# Sequence changes in a nanobody directed at a DUF5753 domain-containing protein

The target is a DUF5753 domain-containing protein from Actinomycetes.

Target sequence: MGVDVVLVRVERKGTSPKRRHARQVAVVLDTQDRFARLCVSSSLPMLSRADPYGTLVLTRQETNQFVSEVEAESVRSEDPELKDLLGEVLGLARCCEAQEGSELRLEGD

Starting nanobody, numbered sequentially rather than by an antibody scheme: DVQLQESGGGLVQAGGSLRLSCAASGSVSRLNSMGWWRQAPGKEREFVARIFRNGATFLADSVKGRFTISIDSAENTLALQMNRLKPEDTAVYYCFAVDDGKYWGQGTQVTVSS

Nothing here was measured: all structures and outcomes are computed predictions.

## 1. p.Asn32Tyr + p.Phe52Val

In the starting binder, Asn32 of CDR1 grazes target Arg49 and Asp51, while Phe52 of CDR2 rests against target Val40, Asp51, Pro52 and Tyr53. The design scores far below the start, and both changes are dropped. No reliable complex is predicted. Losing the broad aromatic contact is a plausible cause, although the two changes cannot be separated here.

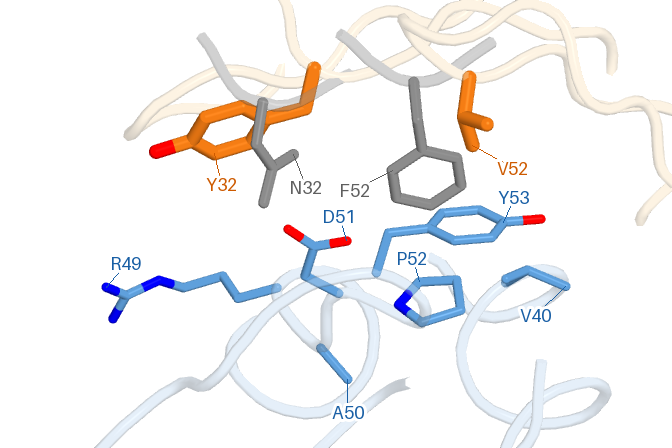
Binder p.Asn32Tyr + p.Phe52Val near target Val40 and Arg49 to Tyr53, with old side chains gray, new ones orange and target residues blue. In every panel, a dashed line is a polar contact in that particular model; the discussion ignores those that don't recur across predictions.

## 2. p.Arg30Ser + p.Asn32Lys

Both changes lie in CDR1, where Arg30 has no stable target contact and Asn32 only brushes target Arg49 and Asp51. Together they are predicted to improve binding, giving the best design so far. Neither new residue engages the target steadily, and binder Phe52 loses its contact with target Asp51, so the contacts do not explain the gain.

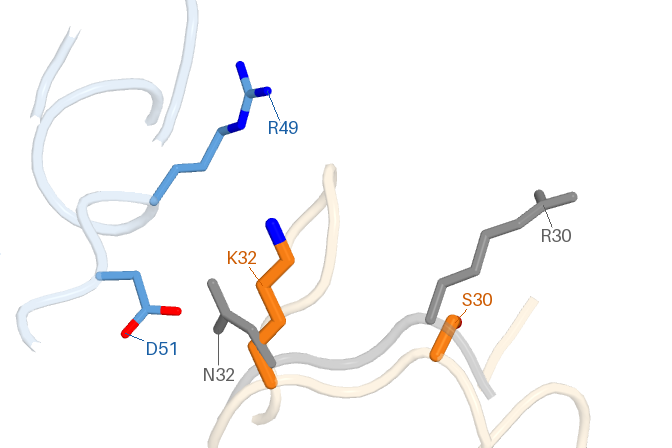
Binder p.Arg30Ser + p.Asn32Lys with target Arg49 and Asp51.

## 3. p.Phe52Val + p.Val98Thr

Binder Phe52 now lies against target Val40, Pro52 and Tyr53, and Val98 of CDR3 against target Arg49. This pair scores far below the best design so far and is discarded. The binder cannot be placed with confidence. Val52, shared with design 1, is the likelier cause, but the more polar Thr98 may contribute.

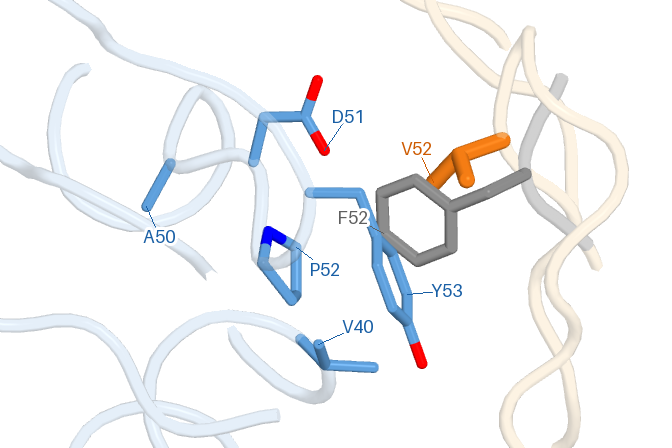
Binder p.Phe52Val with target Val40 and Ala50 to Tyr53.

## 4. p.Arg50Ile

Arg50 of CDR2 hydrogen-bonds to the backbone of target Val40 and Ser48 and also leans on Val40. Isoleucine is predicted to impair binding severely, so arginine stays. No dependable pose emerges, probably because a short hydrocarbon side chain cannot donate hydrogen bonds to backbone carbonyls.

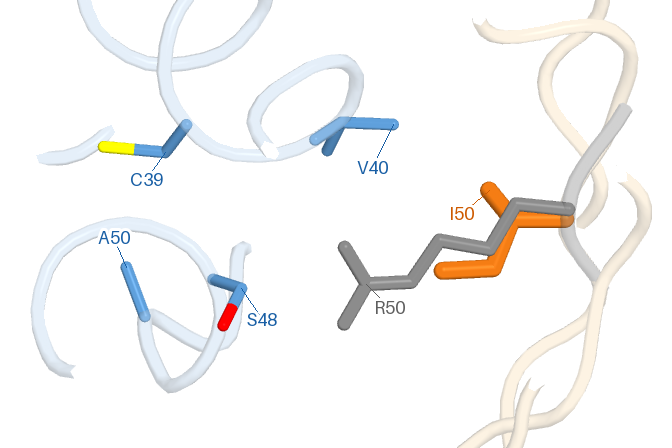
Binder p.Arg50Ile with target Cys39, Val40, Ser48 and Ala50.

## 5. p.Ala56Gly

Ala56 of CDR2 sits against target Tyr53. The glycine variant scores above the best design so far and replaces it. Gly56 hardly reaches Tyr53, but binder Phe52 regains target Asp51 and binder Phe58 picks up target Pro52. Removing the methyl group may let the neighbouring rings settle closer to the target.

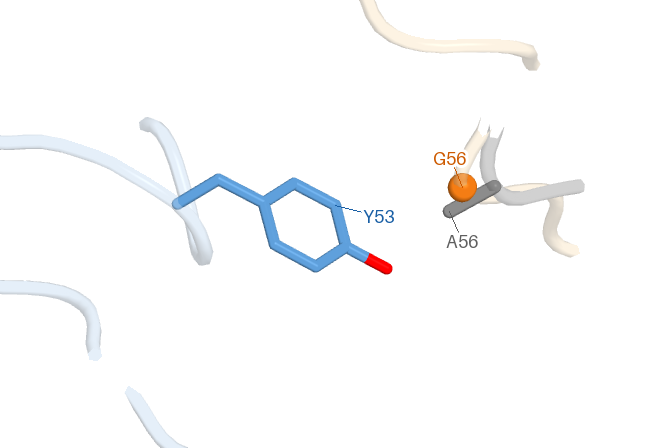
Binder p.Ala56Gly beside target Tyr53.

## 6. p.Phe52Met + p.Asp99Pro

Binder Phe52 again spans target Val40, Asp51, Pro52 and Tyr53, while Asp99 of CDR3 grazes target Arg49. A large predicted impairment of binding rules the pair out. Met52 keeps only the Asp51 contact, Pro99 still grazes Arg49, and binder Asp100 loses its salt bridge to Arg49. Reduced packing in CDR2 and a proline-constrained CDR3 could each be responsible.

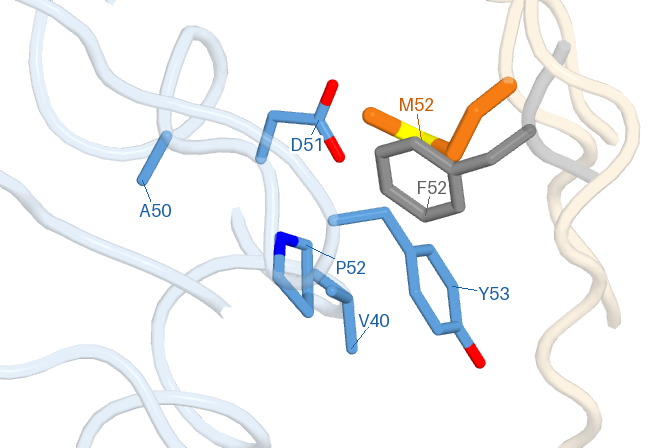
Binder p.Phe52Met with target Val40 and Ala50 to Tyr53.

## 7. p.Asn54Thr

Asn54 of CDR2 contacts target Tyr53. The design scores about level with the best design so far, and the change is not adopted. Threonine makes the same contact, suggesting that either small polar side chain is adequate.

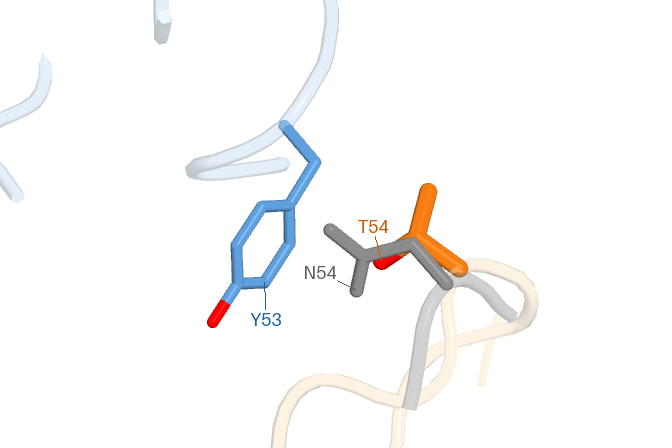
Binder p.Asn54Thr beside target Tyr53.

## 8. p.Asp100Trp

Asp100 of CDR3 holds target Arg49 through a salt bridge and a backbone hydrogen bond. Tryptophan is predicted to impair binding and is not kept. Both interactions give way to a glancing contact, so a large neutral ring appears to be a poor substitute for a negative charge facing the arginine.

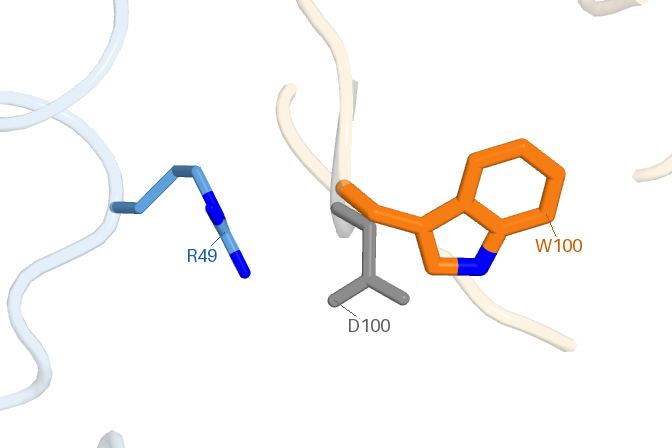
Binder p.Asp100Trp beside target Arg49.

## 9. p.Phe58Tyr + p.Asp100Leu

Phe58 of CDR2 lies against target Val40, Pro52 and Tyr53, and binder Asp100 pairs with target Arg49. The result scores below the best design so far, which stands. Tyr58 preserves the packing and adds a hydrogen bond to Tyr53, whereas Leu100 only skims Arg49. The lost charge pair probably dominates, as in design 8; the effect of Tyr58 alone is unknown.

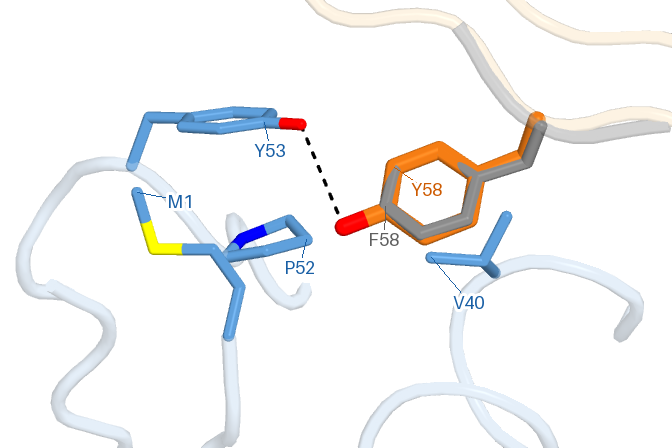
Binder p.Phe58Tyr with target Met1, Val40, Pro52 and Tyr53.

## 10. p.Phe52Leu

Binder Phe52, which covers target Val40 and Asp51 to Tyr53, is now changed alone. Leucine scores far below phenylalanine and is rejected. The model finds no convincing pose. Hydrophobicity alone seems insufficient, and the patch probably needs the broad, flat face of a ring.

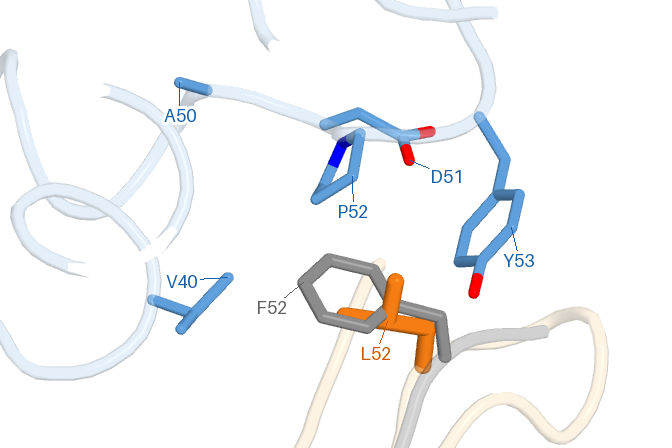
Binder p.Phe52Leu with target Val40 and Ala50 to Tyr53.

## 11. p.Phe52Asn

A small polar amide replaces the same binder ring over target Val40 and Asp51 to Tyr53. The change is predicted to impair binding greatly and is dropped. The binder's placement is again uncertain, consistent with asparagine supplying neither the area nor the nonpolar surface of phenylalanine.

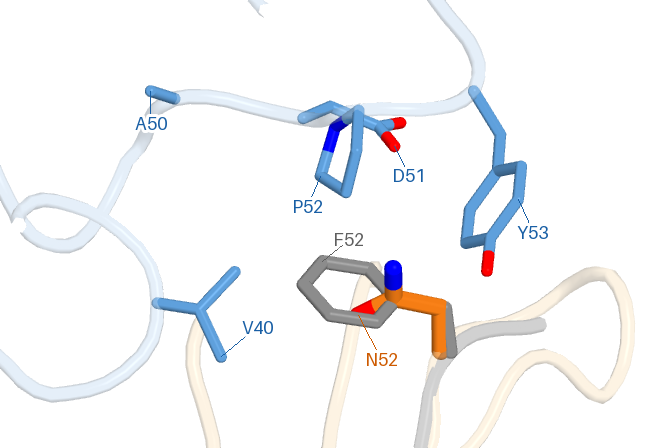
Binder p.Phe52Asn laid onto the earlier pose, with target Val40 and Ala50 to Tyr53.

## 12. p.Asp99Asn

Binder Asp99 makes only marginal contact with target Arg49. Predicted binding is essentially unchanged with asparagine, and aspartate is retained. The marginal contact persists, which suggests that the charge at position 99 matters little.

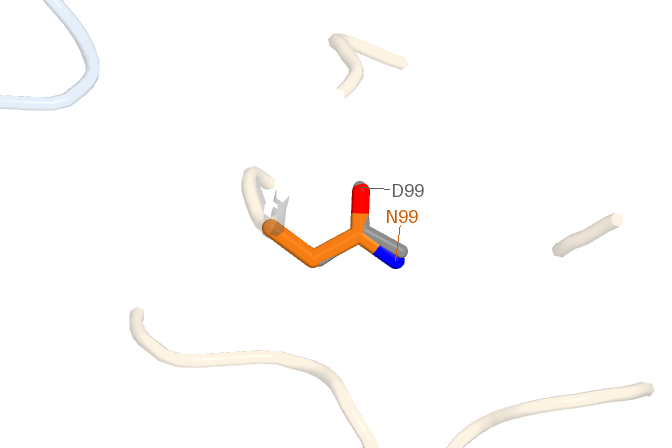
Binder p.Asp99Asn, with no target residue close enough to be drawn.

## 13. p.Arg50Met

Methionine replaces binder Arg50, the hydrogen-bond donor to the backbone of target Val40 and Ser48. The variant scores far below the best design so far and is set aside. It yields no reliable complex. Methionine is long and flexible, so the missing guanidinium group is the likely problem.

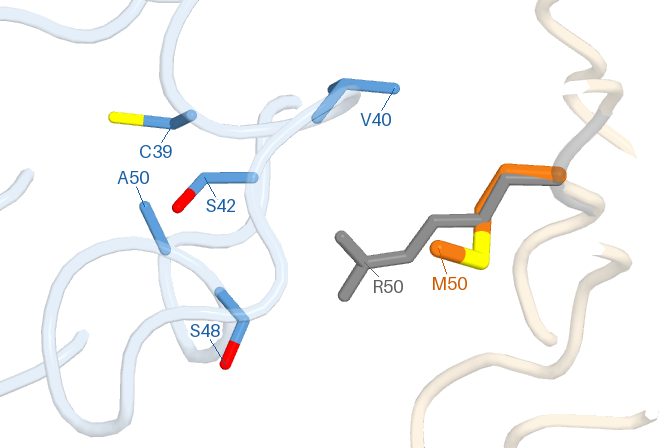
Binder p.Arg50Met laid onto the earlier pose, with target Cys39, Val40, Ser42, Ser48 and Ala50.

## 14. p.Asp99Tyr

Binder Asp99, at the fringe of target Arg49, becomes a bulky aromatic residue. This is predicted to impair binding and is not carried forward. Tyr99 has no stable target contact, and Arg49 loses both its packing with binder Val98 and its salt bridge with binder Asp100. The effect is probably indirect, through the shape of CDR3.

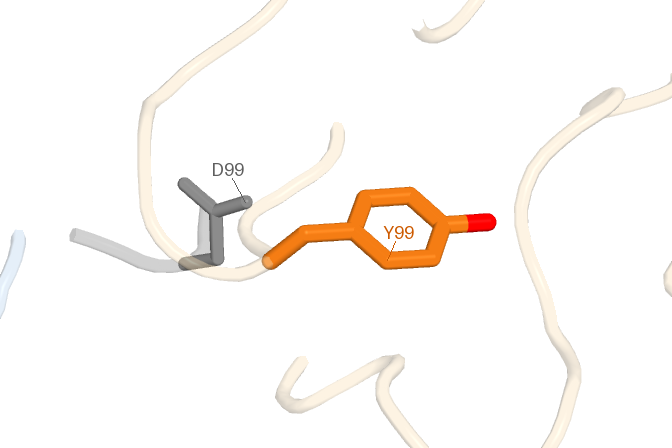
Binder p.Asp99Tyr, with no target residue near enough to show.

## 15. p.Val98Leu

Binder Val98 rests against target Arg49. Leucine scores about the same, so valine remains. The longer side chain reaches target Ser48 as well as Arg49, but the added contact brings no clear predicted benefit.

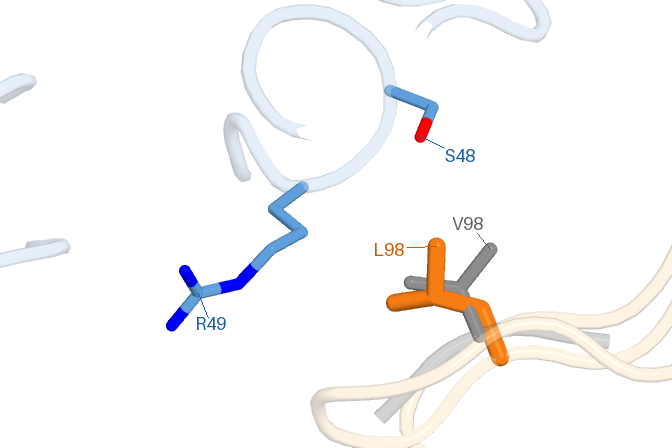
Binder p.Val98Leu with target Ser48 and Arg49.

## 16. p.Arg50Phe + p.Asp100Glu

Binder Arg50 bonds to the backbone of target Val40 and Ser48, and binder Asp100 pairs with target Arg49. The combination is predicted to impair binding sharply, and neither change is kept. No trustworthy pose results. Glutamate preserves the charge, so designs 4 and 13 point to the loss of Arg50, although Glu100 is not assessed alone.

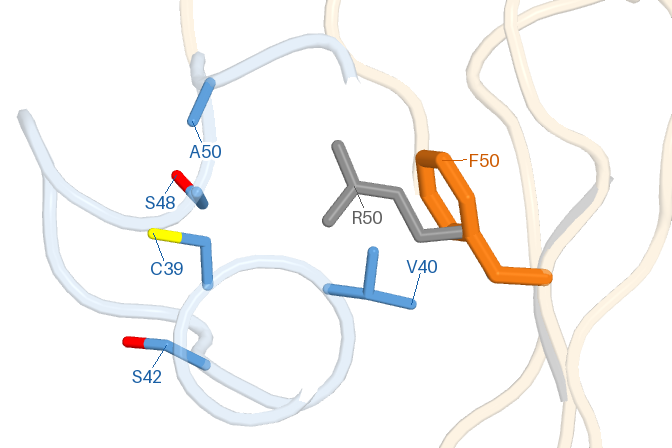
Binder p.Arg50Phe laid onto the earlier pose, with target Cys39, Val40, Ser42, Ser48 and Ala50.

## 17. p.Asp99Val

A branched, nonpolar side chain replaces binder Asp99, which brushes target Arg49. The design scores below the best design so far and is discarded. Val99 has no steady target contact, and the binder's Val98 packing and Asp100 salt bridge with Arg49 disappear, as in design 14. Since asparagine is tolerated, a small polar residue may help hold the loop in shape.

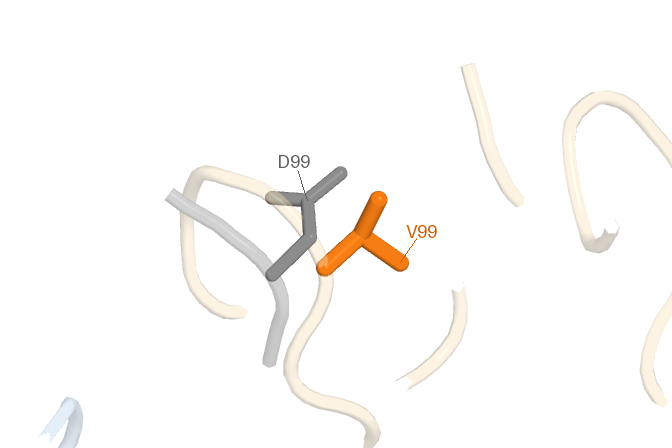
Binder p.Asp99Val, with no target residue within drawing range.

## 18. p.Lys102Arg

Lys102 of CDR3 hydrogen-bonds to the backbone of target Ser43. Arginine is predicted to improve binding and is adopted. It keeps that bond and also lies against target Pro45, while binder Phe96 and Val98 gain contact with target Ser48. The larger, planar end group probably adds packing and helps seat CDR3 while preserving the positive charge.

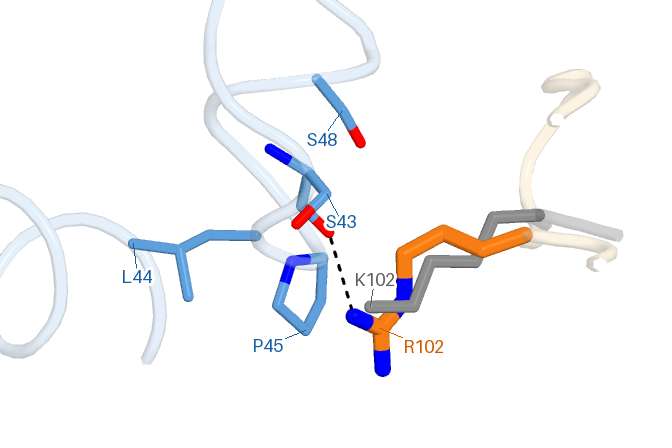
Binder p.Lys102Arg with target Ser43, Leu44, Pro45 and Ser48.

## Final design and what the predictions favor

Design 18 is the best overall and carries p.Arg30Ser + p.Asn32Lys + p.Ala56Gly + p.Lys102Arg. It scores far above the start, and its interface is predicted with confidence.

Final sequence: DVQLQESGGGLVQAGGSLRLSCAASGSVSSLKSMGWWRQAPGKEREFVARIFRNGGTFLADSVKGRFTISIDSAENTLALQMNRLKPEDTAVYYCFAVDDGRYWGQGTQVTVSS

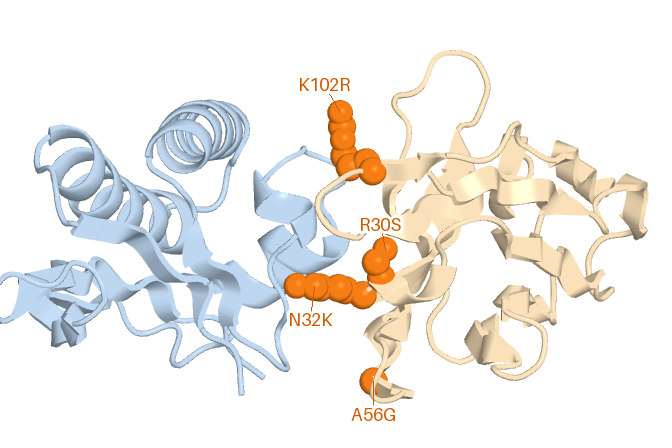
The final complex, with the target pale blue, the binder pale orange and side chains that differ from the start as orange spheres.

In CDR2, the predictions most strongly favor arginine at position 50, which bonds to the backbone of target Cys39, Val40 and Ser48, and phenylalanine at 52, which covers target Val40 and Asp51 to Tyr53. Binder Phe58 extends this packing, glycine is preferred to alanine at 56, and asparagine or threonine serves at 54. Framework Trp37, Phe47 and Trp104 line the target stretch from Val40 to Ser43, but are not varied.

In CDR3, they favor aspartate at 100 opposite target Arg49, valine or leucine at 98, a small polar residue at 99, and arginine at 102 against target Ser43 and Pro45. The CDR1 pair Ser30 and Lys32 is also favored, without an evident structural reason.

The changes to avoid, according to the predictions, are nonpolar replacements for binder Arg50, loss of the ring at 52, and bulky or hydrophobic residues at 99 or 100 that cost the salt bridge to target Arg49.